A phenylalanine near the C-terminus of the target, a bacterial peroxiredoxin, sits where an exposed strand meets a largely nonpolar helix face. A 92-residue minibinder is modelled against this site.

Target sequence: MTQTSSSVAGAGAAGLRGKKLGVLLATAPASSNFAPVVALLSTALEEGLSVYLYCIDDGVRCAGTAELQALKARGLNLFACAYGAHRRHIAVDETAAFSGLTVVSDLIAGTDTFIAFT

Starting binder: DDDDEVVGLLRMPHSEILPIAQLFARAARRLLREDDDPDAGYEIYLGQVDADGRVRPIIRIRVDSPDGEPTVTVPPPSPDVGDYGVRLRRRR

The predicted pose of the binder on its target:
Amino acid sequence: MTQTSSSVAGAGAAGLRGKKLGVLLATAPASSNFAPVVALLSTALEEGLSVYLYCIDDGVRCAGTAELQALKARGLNLFACAYGAHRRHIAVDETAAFSGLTVVSDLIAGTDTFIAFT
Amino acid sequence: DDDDEVVGLLRMPHSEILPIAQLFARAARRLLREDDDPDAGYEIYLGQVDADGRVRPIIRIRVDSPDGEPTVTVPPPSPDVGDYGVRLRRRR
Repeated sequence: MTQTSSSVAGAGAAGLRGKKLGVLLATAPASSNFAPVVALLSTALEEGLSVYLYCIDDGVRCAGTAELQALKARGLNLFACAYGAHRRHIAVDETAAFSGLTVVSDLIAGTDTFIAFT
Repeated sequence: DDDDEVVGLLRMPHSEILPIAQLFARAARRLLREDDDPDAGYEIYLGQVDADGRVRPIIRIRVDSPDGEPTVTVPPPSPDVGDYGVRLRRRR
């Protein structure tokens, strides 16, 4: 027998408004990670978080997707590894802020919650 | 695609466990709204990560429909900031 706590509704996602969420995505759009990550980011934006996504490794292929570009238009701070893009022959352009790994360390240190999907 | 399981490694303060769990529950509702299978659901496990890289559940959430209230199991002792993980699994 478990004594479960009462309501979660009062302490729900509304308690995160104004907080910063950082996400690292290392896998390609075809990975099972993609749809859940898109849903998470969309939900976080809806709840009023400041949302940052860094696409690394095969994840750089996600940056140009329609899903992530739609989120960028809604305020997602979208980053992608410049080195990873170069190795994969992906043009460095305006679809994301193409940058180095120091941005990852800045996001880890500067966000209230950081989540890596690899 | 047989891989219905997603694992995230989290760094967050313990005080954010419930709000983050709720964020994942709402994300799962969003996924279900677009799911072809009306019987689909999600199980979400939030907890500390063991030596094998598996999430030892502190909170289990079931989302059975895009509109239903999630089912939540009670949390553990209150550590400070630690290595947490989330496991999101689609259930048929």

All structures and outcomes here come from computation, with no measured affinity behind them.

The binder's first strand pairs with the target's backbone at Phe114 and Ala116, next to that phenylalanine, Phe117. Its first helix lies along the target helix spanning Ala35 to Glu47. Mutations always refer to the binder, and each design is made from the running best, initially the starting binder.

Val7Asp + Gly8Trp + Met12Leu + Arg26Ser has a strongly negative predicted binding outlook. In the binder's strand, Trp8 reaches target Asn33, Pro36 and Phe117, while Val6 loses those same partners, suggesting that the indole displaces it. Ser26 also gives up a salt bridge to target Glu47.

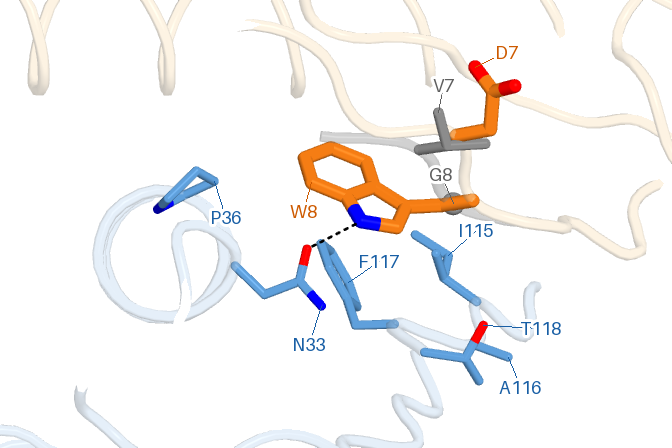
Gly8Trp and Val7Asp near target Asn33, Pro36 and Phe117, with old side chains gray, new ones orange and target residues blue. These views use one predicted model apiece and draw its polar contacts as dashes; some don't hold up in repeat predictions, and the text doesn't count them.

Given Ala27Leu + Leu31Gly, the model would expect greatly diminished binding. The original helix residues cover target Ala35, Pro36 and Ala39. Crowding at one position and a gap at the other are plausible, but the variant cannot be placed reliably, so contacts offer no explanation.

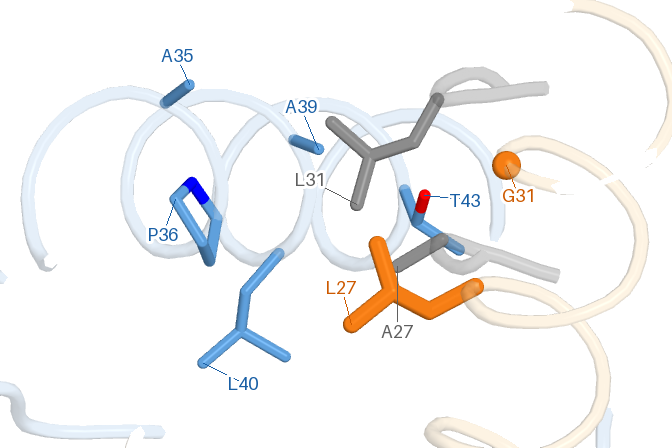
Ala27Leu and Leu31Gly with target Ala35, Pro36 and Ala39.

The Asp3Asn + Arg26Ala variant is predicted to bind about as well as the running best, and is not kept. Binder Asp3 only grazes target Ser32 to begin with. Ala26 loses the salt bridge to target Glu47, which therefore seems dispensable.

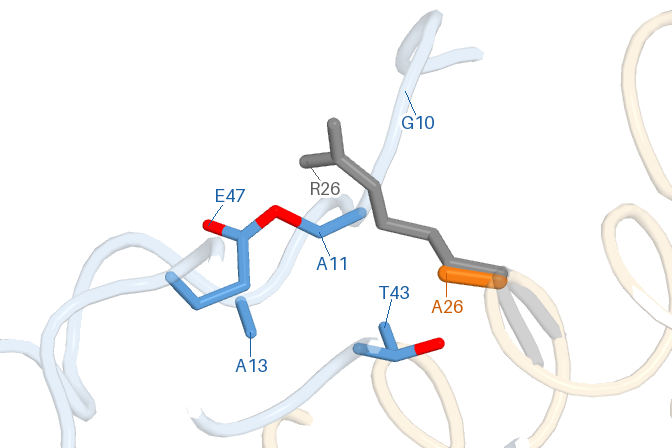
Arg26Ala with target Thr43 and Glu47.

For Gly8Ala + Leu10Ile, the computed binding outlook is positive, and this becomes the running best. Both lie in the binder's first strand. Ala8 sets a methyl group against target Phe117, which glycine hardly reaches, while Ile10 keeps leucine's contact with target Ile115. Both new residues also favor strand geometry more than the old, so either could contribute.

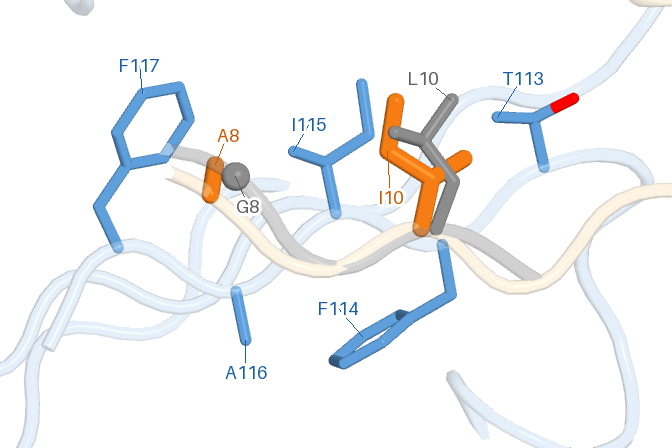
Leu10Ile and Gly8Ala with target Ile115 and Phe117.

Given Asp3Pro + Glu16Leu + Leu18Glu + Gln22Arg, the model would expect improved binding, and all four carry forward. Binder position 16 trades a salt bridge with target Lys19 for packing against Lys19 and Asp112. Leucine may suit the lysine's hydrocarbon stem, although the other mutations, which make little or no contact, could act indirectly.

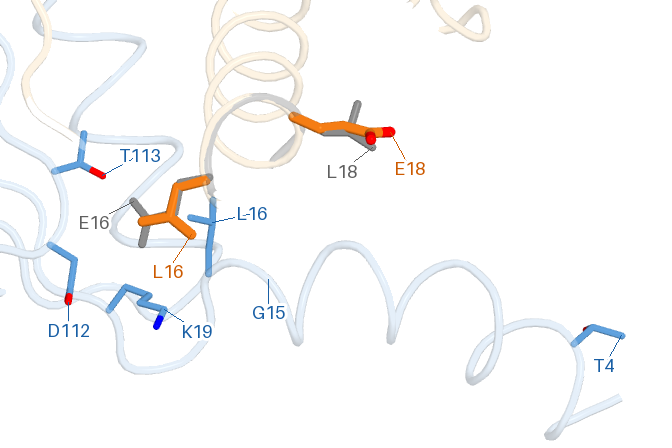
Glu16Leu and Leu18Glu with target Lys19 and Asp112.

The Ala8Asp + Pro13Ser + Ile20Leu + Arg30Asn variant is predicted to bind far less avidly than the running best. Binder Asn30 hydrogen-bonds to target Thr43 but lacks arginine's links to Ser42 and Glu46. Binder Asp8 stops covering target Phe117 and takes over the backbone bond to Ala116 from binder Leu9. Disruption of either helix or strand contacts could explain the drop.

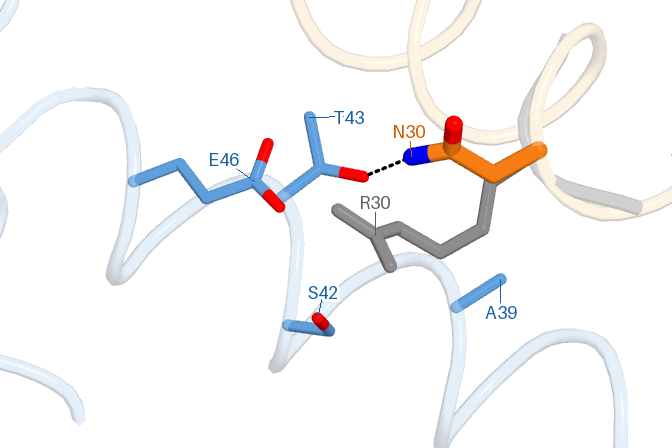
Arg30Asn with target Ser42, Thr43 and Glu46.

Val6Ala + Glu34Leu has a neutral predicted binding outlook and is set aside. Binder Ala6 still meets target Asn33 and rests against Pro36 instead of Phe117, while position 34 stays off the interface. New backbone hydrogen bonds from binder Asp2 and Glu5 to target Ser32 may offset the lost packing.

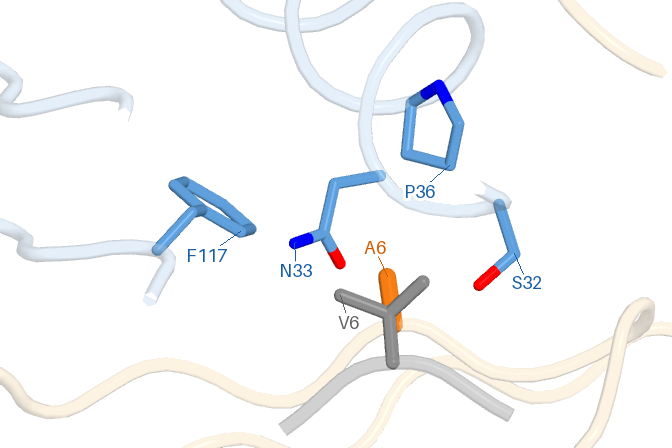
Val6Ala with target Ser32, Asn33, Pro36 and Phe117.

Given Leu31Arg + Leu88Ala, the model would expect sharply diminished binding. Binder Arg31 still lies over target Ala35, Pro36 and Ala39, but brings a charge to a nonpolar patch. Ala88, in the binder's fifth strand, no longer reaches target Pro36. Either change may spoil the hydrophobic cover there.

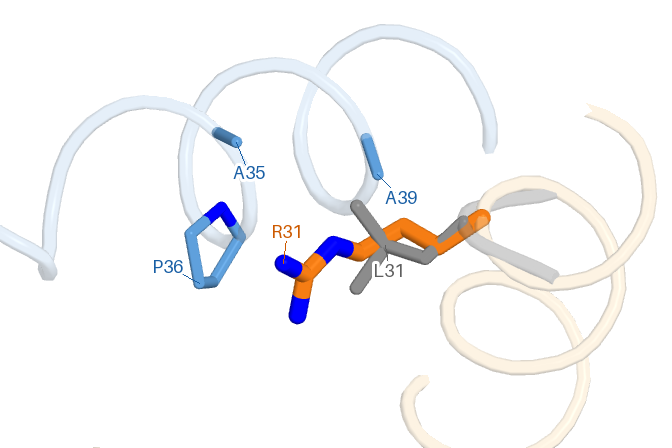
Leu31Arg with target Ala35, Pro36 and Ala39.

The Arg11Glu + Val72Ile variant is predicted to bind more avidly and becomes the running best. Binder Glu11 keeps the backbone pairing with target Phe114 but sheds arginine's hydrogen bonds to Ile108 and Thr111. Position 72 has no stable target contact before or after. The contacts do not explain this gain.

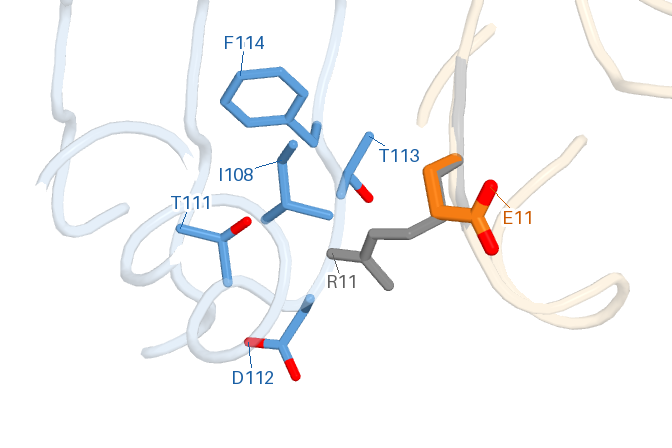
Arg11Glu with target Ile108, Thr111 and Phe114.

For Glu11Val + Arg30Lys, the modelled binding outlook is negative. Binder Val11 preserves the strand pairing. Lys30 retains the salt bridge to target Glu46 but loses the hydrogen bonds to Ser42 and Thr43, suggesting that arginine's broad guanidinium group offers more than charge.

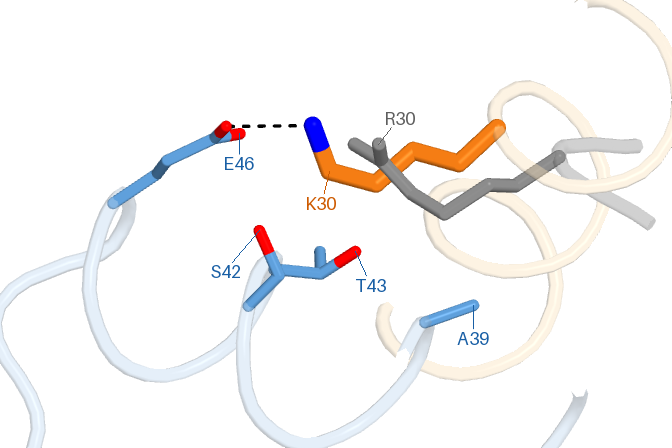
Arg30Lys with target Ser42, Thr43 and Glu46.

Given Val6Ala + Ala8Gly + Glu11Arg + Ile58Pro, the model would expect diminished binding. Gly8 withdraws the methyl group from target Phe117, though Ala6 touches that ring and Arg11 regains target Ile108. Away from the interface, Pro58 may strain the binder's third strand. No single cause is isolated.

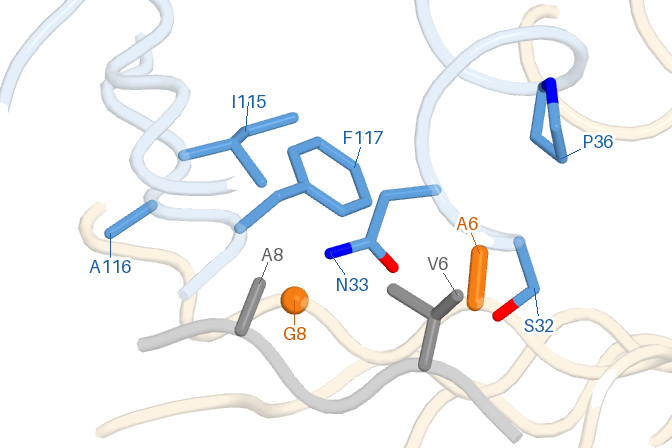
Val6Ala and Ala8Gly with target Asn33, Pro36 and Phe117.

The Val7Arg + Asp64Pro variant is expected to bind less avidly than the running best. Binder Arg7 merely brushes target Ala116 and Phe117, where valine has no lasting contact, and loop position 64 stays clear of the target. The contacts reveal no evident cause.

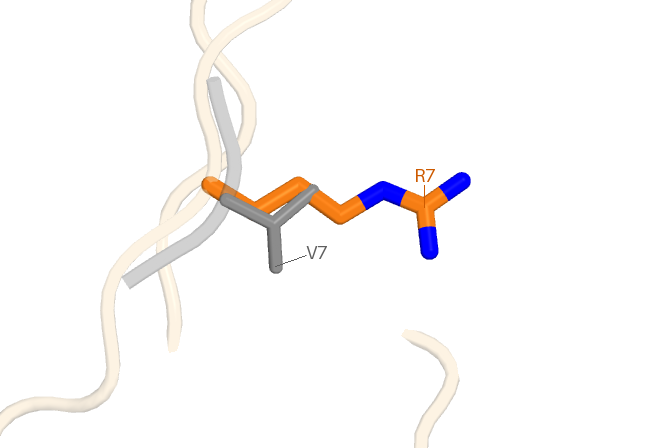
Val7Arg, with no target residue near enough to draw.

Glu11Arg + Arg26Tyr has a negative predicted binding outlook. Binder Arg11 again meets target Ile108, and Tyr26 exchanges the salt bridge to target Glu47 for glancing contacts. Since the Ala26 design tolerates losing that bridge, tyrosine's bulk or the return of Arg11 is the likelier cause.

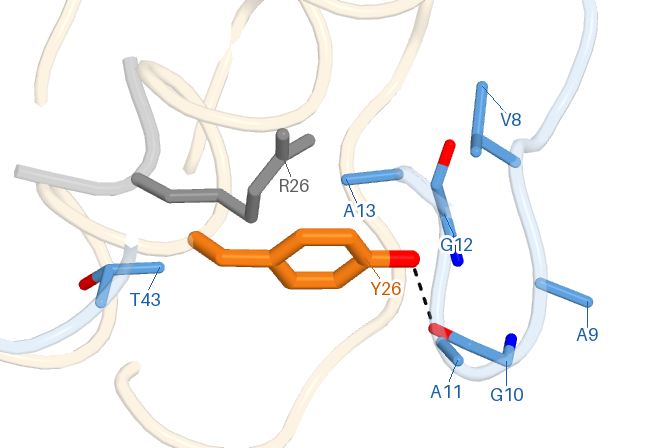
Arg26Tyr with target Val8, Ala9, Ala13 and Thr43.

Given Val7Arg + Glu11Arg, the model would expect weaker binding. Binder Arg7 skims target Ala116 and Phe117, while Arg11 adds contact with target Ile108 and keeps its backbone pairing. Extra positive charge on this strand may be unfavorable, though neither mutation is tested alone.

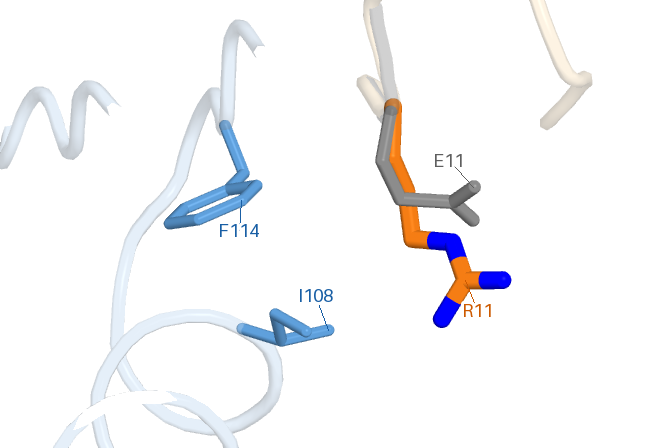
Glu11Arg with target Ile108 and Phe114.

The Leu9Phe + Phe24Tyr variant is predicted to bind much less avidly than the running best. Binder position 9 keeps its backbone bond to target Ala116. Binder Phe24 nestles among target Leu40, Ile115 and Phe117, but tyrosine retains only Leu40, perhaps because its hydroxyl is poorly accommodated in this nonpolar pocket.

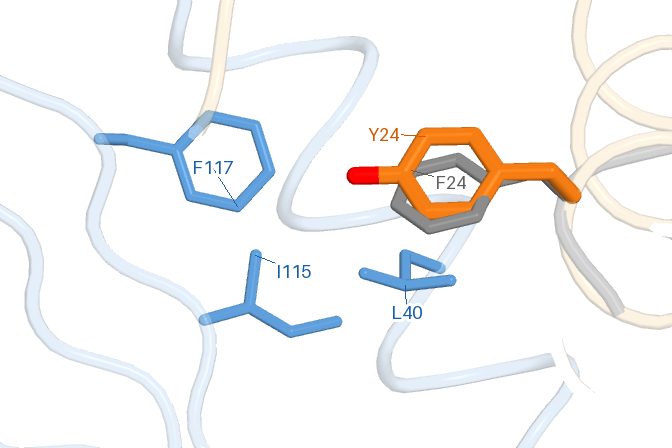
Phe24Tyr with target Leu40, Ile115 and Phe117.

For Glu5Arg + Phe24Trp, the computed binding outlook is strongly negative. Binder position 5 only grazes target Ser32 either way. Trp24 keeps target Leu40 and Phe117 but loses Ile115, and binder Ala27 parts from target Leu40, as though the larger ring props the helix away.

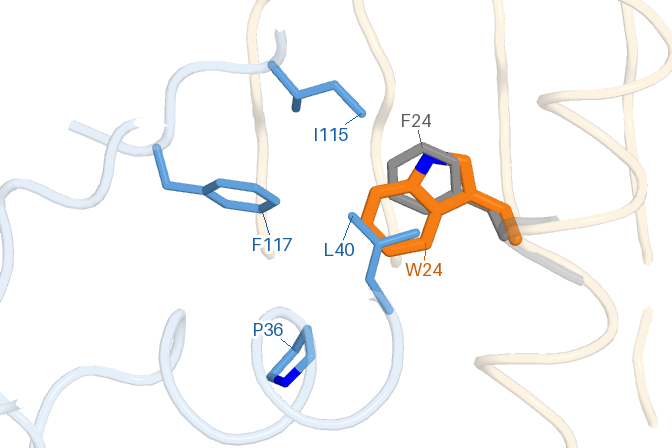
Phe24Trp with target Leu40, Ile115 and Phe117.

Given Leu23Val + Phe24Ile, the model would expect greatly diminished binding. Binder Val23 loses target Leu16, Leu40 and Ala44, and Ile24 keeps just a faint touch on target Leu40. These smaller, beta-branched side chains probably underfill the interface and suit a helix less well.

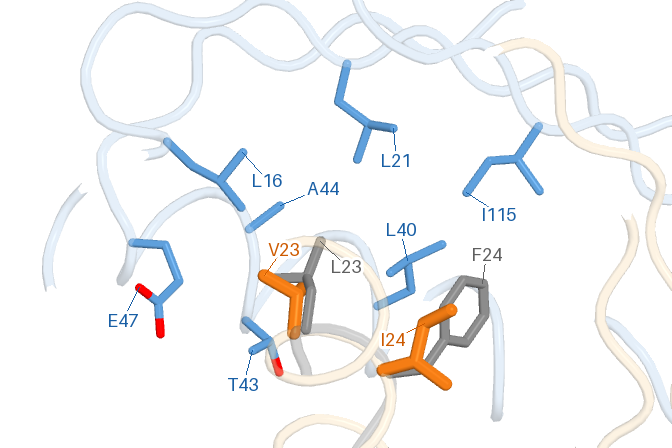
Leu23Val and Phe24Ile with target Leu16, Leu40, Ala44 and Ile115.

The best design overall carries Asp3Pro + Gly8Ala + Leu10Ile + Arg11Glu + Glu16Leu + Leu18Glu + Gln22Arg + Val72Ile. It is predicted to bind far better than the start, with a confidently modelled interface.

Final binder: DDPDEVVALIEMPHSLIEPIARLFARAARRLLREDDDPDAGYEIYLGQVDADGRVRPIIRIRVDSPDGEPTITVPPPSPDVGDYGVRLRRRR

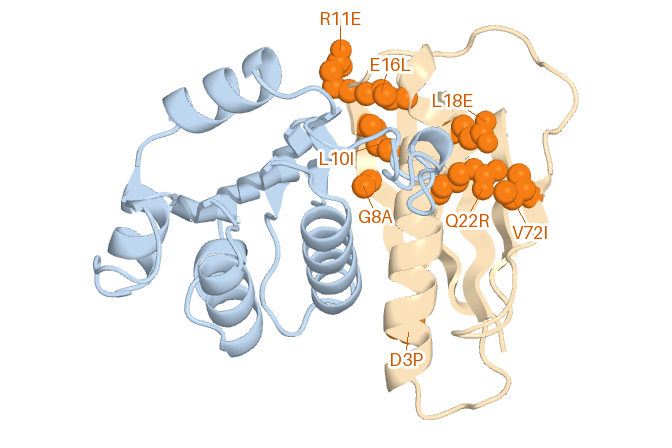
The final complex, with the target pale blue, the binder pale orange and side chains that differ from the start as orange spheres.

Against this target, the predictions favor a paired strand beside a hydrophobic helix face. Binder positions 9 and 11 supply backbone bonds to target Ala116 and Phe114, with a small nonpolar residue at 8 against target Phe117 and an aliphatic one at 10 against Ile115. On the binder's helix, they favor Phe24 in the pocket of target Leu40, Ile115 and Phe117, flanked by Leu23 and a small Ala27. Binder Leu31 and Leu88 cover target Pro36, binder Leu16 meets target Lys19, and binder Arg30 engages target Ser42, Thr43 and Glu46.

Because mutations come in groups, the warnings are inferences. The predictions favor avoiding a larger, smaller or more polar residue at binder position 24, bulk or charge at 8, a shorter side chain at 30, arginine at 7 or 11, and charge or gaps over target Pro36.